# Tuning an antibody Fv against quinol monooxygenase YgiN

The target is quinol monooxygenase YgiN from Actinomycetes.

Target sequence: MIIIYGGITVDPSRIAEVEEAGATFQKASKAEDGCVEYQLSWKVGEPGNLRLLEIWENTDKHQAHKDQPHTKQWTSFIRAAATAPPQFHDVIV

Starting Fv, numbered sequentially along each chain: VH: QVQLVQSGAEVKKPGASVKVSCKAFGYISLSYYMHWVRQAPGQGLEWVGWIRIDSGKTNYAQKFQGRVTMTRDTSISTAYMELSRLRSDDTAVYYCARQHLWEEYFNIWGQGTMVTVSS VL: DIQMTQSPSSVSASVGDRVTIACRASESDDIDVNWYQQRPGKAPQLLIYAGRWQQSGVPSRFSGSGSGTDFTLTINSLQPEDFATYYCQQLDSSRATFGGGTKLEIK

Predicted complex (target, then binder):
Amino acid sequence: MIIIYGGITVDPSRIAEVEEAGATFQKASKAEDGCVEYQLSWKVGEPGNLRLLEIWENTDKHQAHKDQPHTKQWTSFIRAAATAPPQFHDVIV
Amino acid sequence: QVQLVQSGAEVKKPGASVKVSCKAFGYISLSYYMHWVRQAPGQGLEWVGWIRIDSGKTNYAQKFQGRVTMTRDTSISTAYMELSRLRSDDTAVYYCARQHLWEEYFNIWGQGTMVTVSS
Amino acid sequence: DIQMTQSPSSVSASVGDRVTIACRASESDDIDVNWYQQRPGKAPQLLIYAGRWQQSGVPSRFSGSGSGTDFTLTINSLQPEDFATYYCQQLDSSRATFGGGTKLEIK
């Protein structure tokens, strides 16, 4: 089991756009084989600070997720909205 | 803080094999790829393949399929690349480089190992 | 299989100049490029990742841009230590493809 957590900061003027795209991406990711958890959340008191928690049954399932068209589309979209580099961490359980 | 330290230079004859090591130092998880990249004298970078440290799964560039074997020993934080049936055009510096599973770039490189194949 | 075409293969420039290095992917697949700097006799080092983010410790004179199939690395106000070879790269399912390299010589 692998847990990945972290976030990305986006332009606060784009929050509504990010929320709409993120909801679509989150739903598609939750439907993937081996997805235990996939959550996008806004950090309290920090507009534009988007947090991510993902849990996969194993590292193979996570790698398959990285190759999905919806993941590539989201990654391209969120990178264009970002105002700072993303920061992520992982734990293998 | 994380460093990749490779084994020393090797001189081999055509037809022999070489095994290069890459030891990781520092606090690291097992959730990464170790890539091998070579560079012939005066030439560009050529990807050889990767090994996933968490599983031992491998993926090789087509050019090296059947001649390269990548392994790892997680108990000593060391990855290996073995290249067999060496030819003079295998003369190159061989680098290891790390990619975290959730990243799409090589963030740390080893210092390189010169492998010279000469008669 | 994506191919990366890098240009120019070499360039000579003076300290203080602006230099632009181009990298073109054979097809667009929503994958940004990474840029590596290799000083003579040294291992490559990550310079720019995900098309535009500077690695920690990289001077602000280095910037990356582009999308789709066309990517650029720009060095503003060239310094003597920038003498190196520069490589673009994409990862596709973690299989790496490098450009042919651009050797930058300081006059």

All structures and binding effects here are computed predictions, untested by experiment.

## Variant 1

Pairing VH p.Lys57Arg with VL p.Tyr49Trp compromises predicted affinity. The tryptophan lies against target Pro85 and Pro86, and the new arginine keeps the salt bridge to target Asp60. However, VH Arg52 loses its own bridge, and both it and VH Asp54 lose hydrogen bonds to the target Thr59 side chain, which may outweigh the gain. The starting Fv remains the parent sequence, as only improvements carry forward.

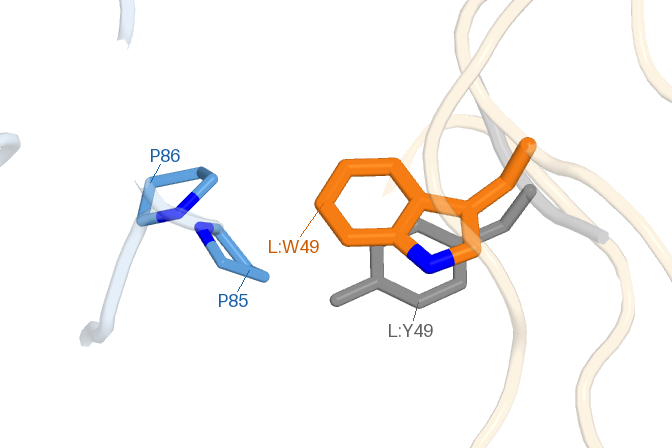
VL p.Tyr49Trp beside target Pro85 and Pro86, with the old side chain gray, the new one orange and target residues blue. Here and below, any dashes link polar atoms that lie close in one sampled model; the text follows the consensus of the predictions, so the two can differ.

## Variant 2

With VH p.Asp54Gln and VH p.Glu103Tyr, the modeled grip is looser than before. The glutamine still hydrogen-bonds to target Thr59, while VH position 103 trades its backbone bond with target Lys66 for a bond to the target Phe88 backbone. That trade, or the broken bridge between VH Lys57 and target Asp60, could be responsible.

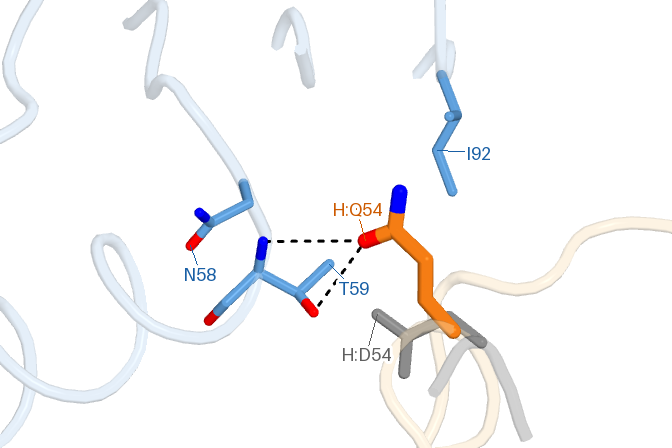
VH p.Asp54Gln with target Asn58, Thr59 and Ile92.

## Variant 3

Carrying VH p.Ser29Leu and VL p.Trp53Leu, the modeled complex appears far less stable than with the parent sequence. VH position 29 only grazes target Asp90 either way. VL Trp53 covers the target loop from Ala82 to Pro86, whereas leucine holds only Ala82, and the pose shifts. The loop probably needs the ring's broad face.

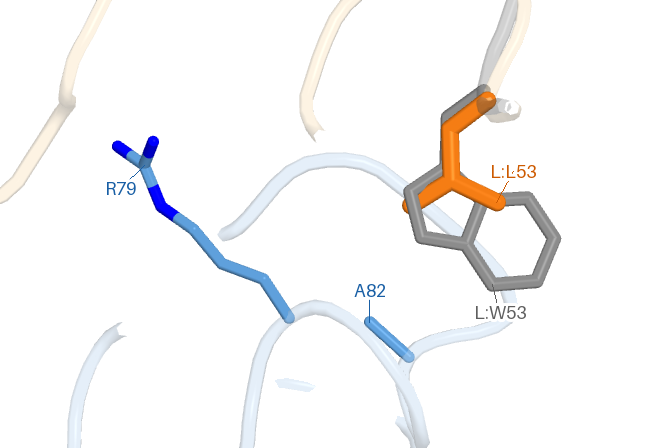
VL p.Trp53Leu with target Arg79 and Ala82, the old binder overlaid on the new pose.

## Variant 4

Together, VH p.Lys57Arg and VL p.Arg52Phe severely compromise predicted affinity. Phenylalanine cannot reproduce VL Arg52's hydrogen bonds to the backbone of target Arg79 and Ala82. The losses around target Thr59 and Asp60 from variant 1 also recur, suggesting that arginine at VH position 57 disturbs its neighbors.

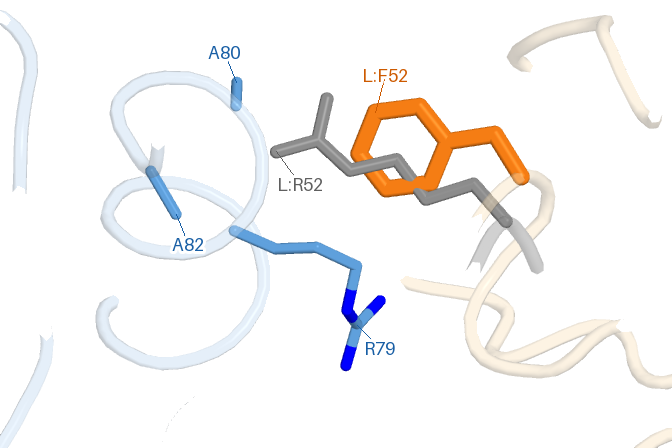
VL p.Arg52Phe with target Arg79, Ala80 and Ala82.

## Variant 5

The predicted grip with VH p.Glu104Gln and VL p.Ser93His is no tighter or looser than before. The replacements give up a salt bridge to target Lys66 and a hydrogen bond to target Asp67, respectively. These links may be worth little, or a new bond from VH Ser29 to target Asp90 may compensate.

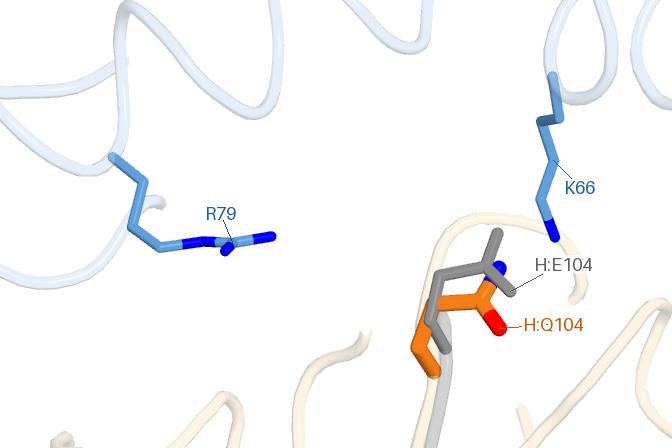
VH p.Glu104Gln with target Lys66 and Arg79.

## Variant 6

With VH p.Gln99Glu and VH p.Trp102Phe, the computed complex appears less stable. VH position 99 hardly engages the target in either form. Phenylalanine rests along the target strand from Phe88 to Asp90 but lacks tryptophan's hydrogen-bond donor for Asp90. VH Glu104 also loses its bridge to target Lys66, so both losses may contribute.

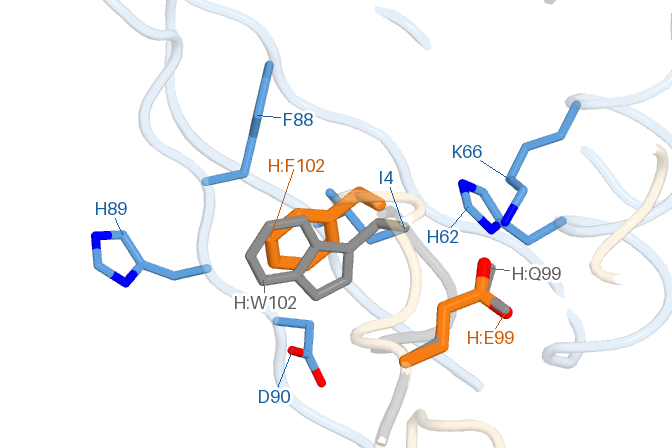
VH p.Trp102Phe and p.Gln99Glu with target Lys66, Phe88, His89 and Asp90.

## Variant 7

Combining VH p.Glu104Arg with VL p.Trp53Met sharply lowers predicted affinity. No reliable bound structure emerges, so the new contacts are unknown. Plausibly, arginine repels target Lys66, the glutamate's former partner, while methionine covers less of the target loop than tryptophan does.

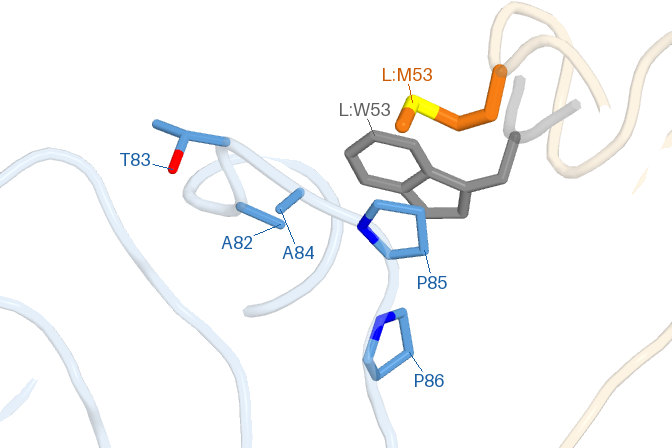
VL p.Trp53Met with target Ala82 through Pro86.

## Variant 8

The variant with VH p.Leu101His and VL p.Trp53Thr has a much looser predicted grip, and its placement on the target is again uncertain. Histidine may fit poorly where leucine sits against target Thr59 and Gln63, and threonine is probably too small to span the target loop. Neither effect is isolated.

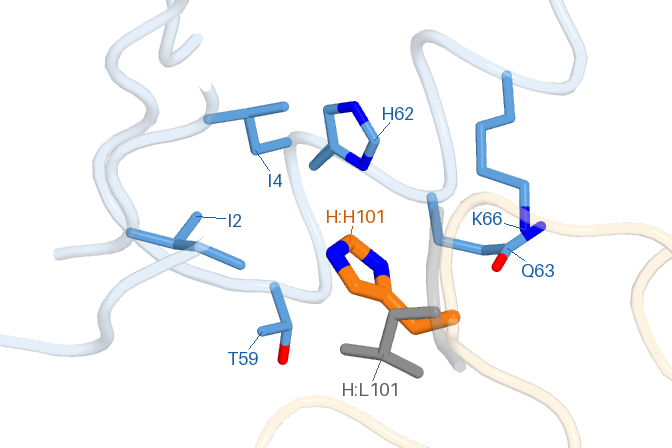
VH p.Leu101His with target Thr59, His62, Gln63 and Lys66.

## Variant 9

Carrying VL p.Asp29Glu and VL p.Ile31Phe, the modeled complex appears about as stable as before. Neither original residue holds a lasting target contact. The phenylalanine adds packing and a backbone hydrogen bond with target Arg79, but VL Asp92 loses its bridge to target Lys72, perhaps canceling the gain.

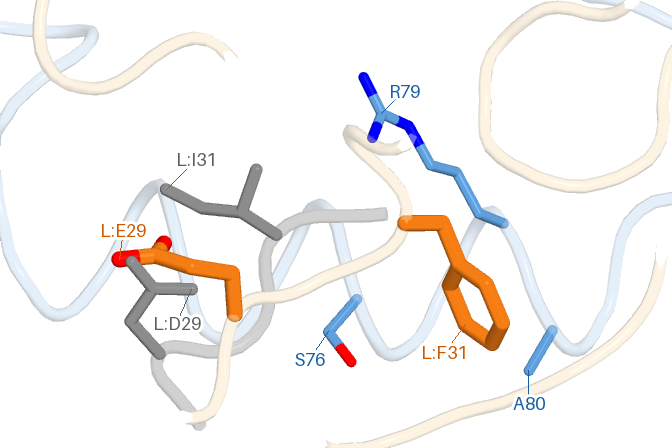
VL p.Ile31Phe and p.Asp29Glu with target Ser76, Arg79 and Ala80, the old binder overlaid on the new pose.

## Variant 10

The replacements VH p.Arg52Tyr and VL p.Arg52Lys spare predicted affinity. Tyrosine gives up polar links to target Thr59 and Asp60 but lies against Thr59 and Gln63, which may compensate. Lysine drops the bonds to the backbone of target Arg79 and Ala82, so their loss alone is unlikely to explain variant 4.

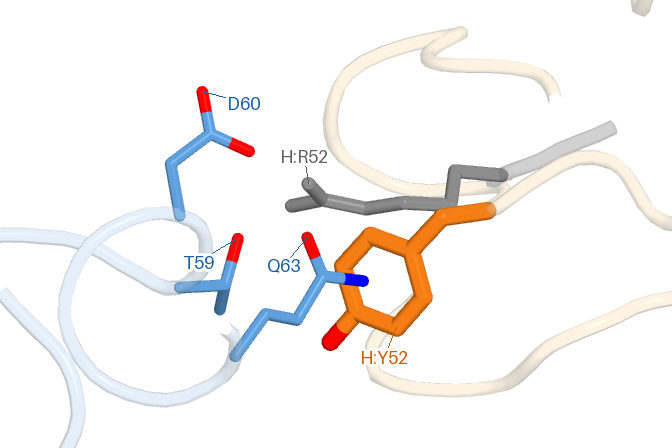
VH p.Arg52Tyr with target Thr59, Asp60 and Gln63.

## Variant 11

With VL p.Asp30Tyr and VL p.Gly51Val, the predicted grip is tighter than before. Where aspartate merely brushes target Lys72, Gln73 and Ser76, tyrosine settles against that helical surface. The added packing is a plausible cause, although the valine, which has no stable target contact, might help by shaping CDR-L2. Both replacements enter the parent sequence.

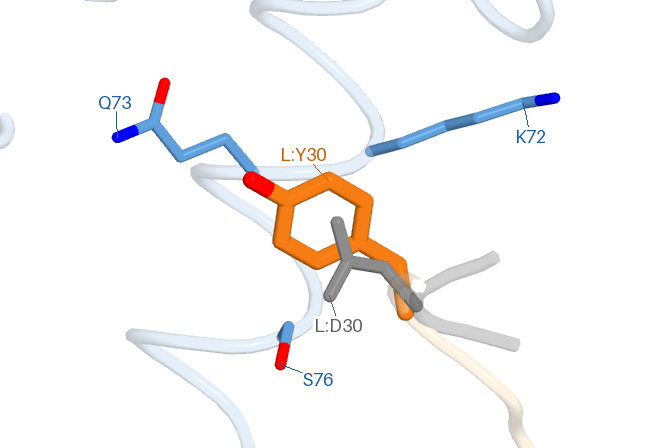
VL p.Asp30Tyr with target Lys72, Gln73 and Ser76.

## Variant 12

Carrying VH p.Leu101Pro and VL p.Ser93Gly, the modeled complex appears less stable than with the new parent sequence. Proline keeps the backbone bond to target Lys66 but loses the packing against target Thr59, and glycine lacks serine's bond to target Asp67. The bridge from VH Arg52 to target Asp60 also breaks, possibly adding to the cost.

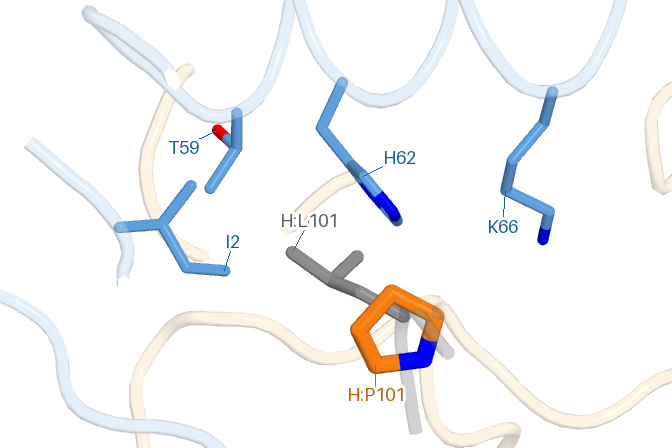
VH p.Leu101Pro with target Ile2, Thr59, His62 and Lys66.

## Variant 13

Introducing VH p.Asp54Trp and VL p.Tyr49Asp leaves predicted affinity about the same. Tryptophan exchanges a hydrogen bond to target Thr59 for one to Asp60 and leans on Thr59 and Gln63, apparently an even trade. The VL framework replacement sacrifices only a glancing contact with target Pro85.

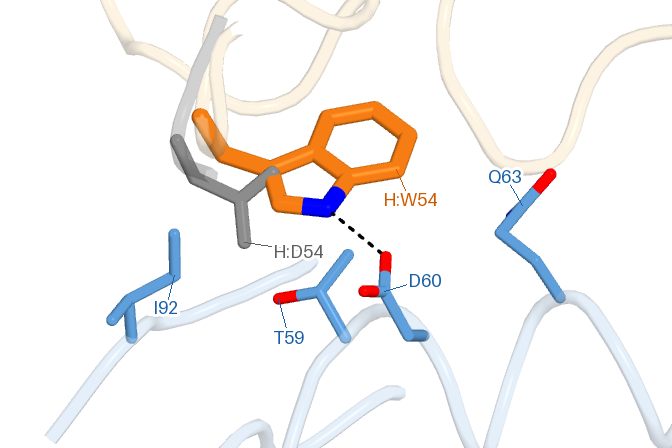
VH p.Asp54Trp with target Thr59, Asp60, Gln63 and Ile92.

## Variant 14

The variant with VH p.Trp102Arg and VL p.Tyr30Leu has a tighter modeled grip. Arginine keeps the packing against target Phe88 and His89, bonds to the Phe88 backbone, and forms a salt bridge with Asp90 in place of a hydrogen bond. Leucine gives up tyrosine's helix contacts, but neighboring VL Ile31 now rests on target Lys72, Thr75 and Ser76. Either change could drive the gain, and both join the parent sequence.

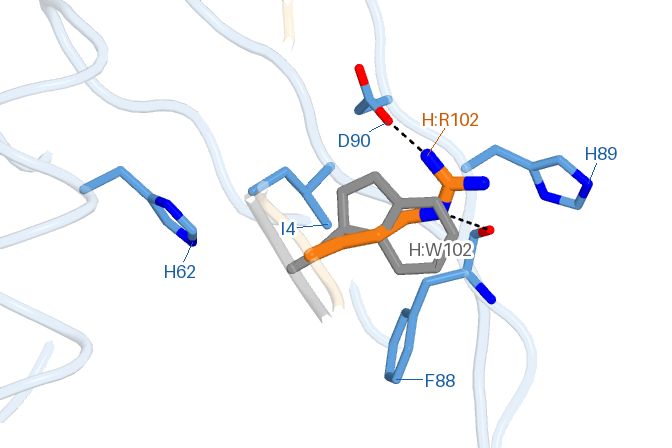
VH p.Trp102Arg with target Phe88, His89 and Asp90.

## Variant 15

With VL p.Leu30Tyr and VL p.Asp92Glu, the computed complex appears less stable than with the updated parent sequence. Glutamate preserves the bridge to target Lys72, but the restored tyrosine finds no lasting contact. The cost may come from VL Ile31 losing its packing against target Lys72, and VL Trp53 against target Arg79.

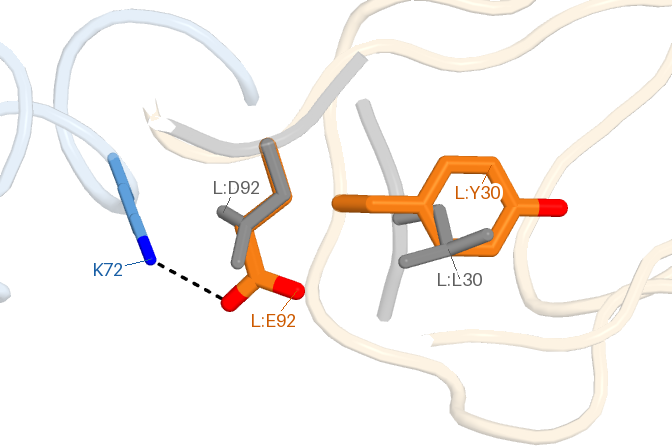
VL p.Leu30Tyr and p.Asp92Glu with target Lys72.

## Variant 16

Pairing VL p.Leu30Tyr with VL p.Ser94Lys compromises predicted affinity. Lysine loses only serine's faint contacts with target Gln63 and Lys66. Tyrosine does regain target Lys72, Gln73 and Ser76, yet VL Ile31 lets go of target Lys72 and Thr75. Alongside variant 15, this suggests that tyrosine interferes with its neighbor's packing in this background.

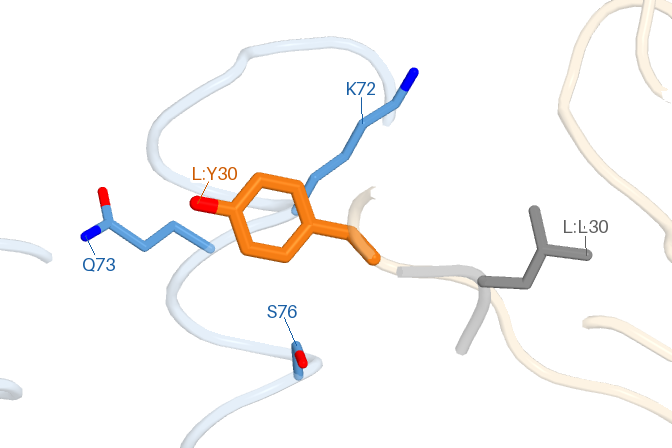
VL p.Leu30Tyr with target Lys72, Gln73 and Ser76, the old binder overlaid on the new pose.

## Variant 17

With VH p.Arg52Leu and VL p.Arg52Ile, the expected grip is essentially unchanged. Leucine stays against target Thr59 without the bridge to Asp60, and isoleucine loses the bond to the target Arg79 backbone. New packing by VH Tyr33 and Trp50 against target Gln63, plus a bond from VH Ser55 to target Asp60, may make up the difference.

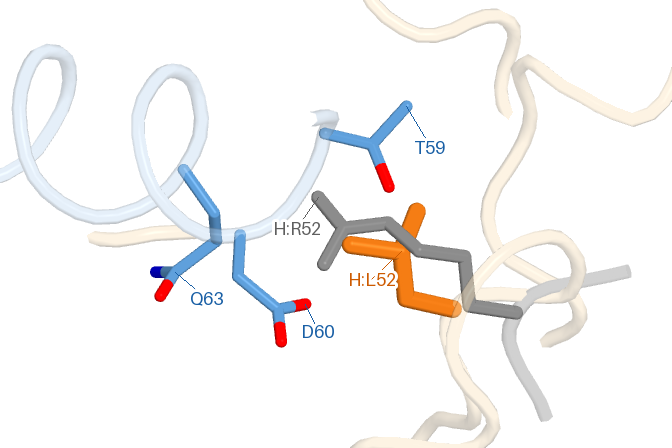
VH p.Arg52Leu with target Thr59, Asp60 and Gln63.

## Variant 18

Carrying VH p.Asp54Leu and VL p.Asp32Tyr, the modeled complex appears far less stable. Leucine retains target Ile92 but loses Thr59. Tyrosine replaces the salt bridge to target Arg79 with packing against Thr75 and Arg79, while VL Trp53 slips off target Arg79 and Pro86. Since variant 13 tolerates losing VH Asp54, the VL replacement is suspect, though leucine's inability to hydrogen-bond could also matter.

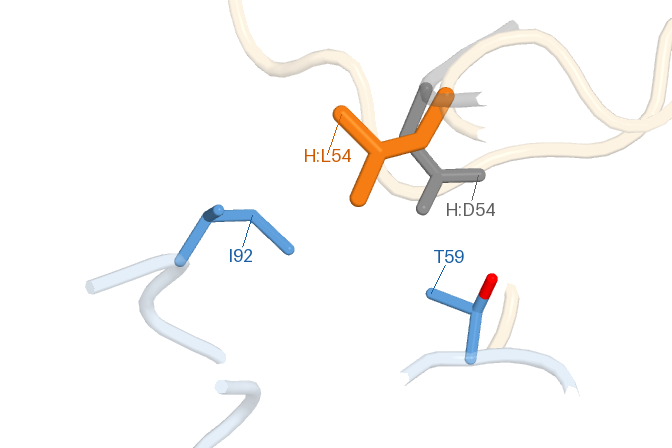
VH p.Asp54Leu with target Thr59 and Ile92.

## The resulting design and what the target wants

Variant 14 is the best overall and is predicted to bind far better than the starting Fv. Its net replacements are VH p.Trp102Arg, VL p.Asp30Leu and VL p.Gly51Val.

Final sequence: VH: QVQLVQSGAEVKKPGASVKVSCKAFGYISLSYYMHWVRQAPGQGLEWVGWIRIDSGKTNYAQKFQGRVTMTRDTSISTAYMELSRLRSDDTAVYYCARQHLREEYFNIWGQGTMVTVSS VL: DIQMTQSPSSVSASVGDRVTIACRASESDLIDVNWYQQRPGKAPQLLIYAVRWQQSGVPSRFSGSGSGTDFTLTINSLQPEDFATYYCQQLDSSRATFGGGTKLEIK

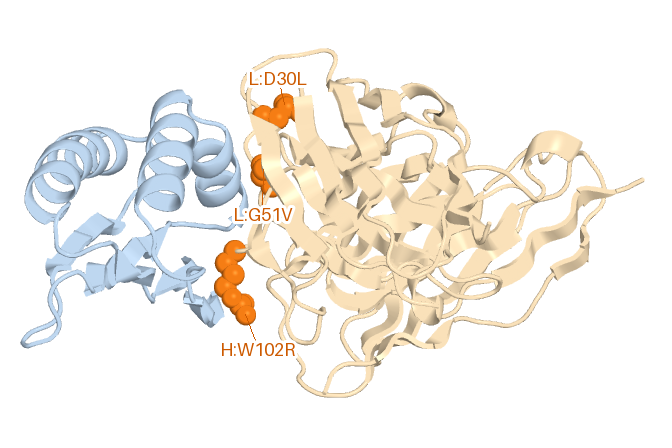
The whole final complex, with the target pale blue, the binder pale orange and side chains that differ from the start as orange spheres.

In VH, the predictions favor a side chain at position 102 that both lies along the target's Phe88–Asp90 strand and donates hydrogen bonds, as arginine does. They also favor keeping VH Leu101 against target Thr59, Lys57 opposite target Asp60, and aspartate or tryptophan at position 54.

In VL, they favor the broad ring of Trp53 over target Pro85 and Pro86, acidic Asp32 facing target Arg79, and Ile31 against the target helix, with Leu30 beside it and Val51 retained. Position 52 appears more forgiving in both chains.

The changes to avoid are shrinking VL Trp53, removing the charge of VL Asp32, and placing arginine at VH position 57 or phenylalanine at VL position 52. Every replacement is tested with a partner, so each of these preferences remains an inference.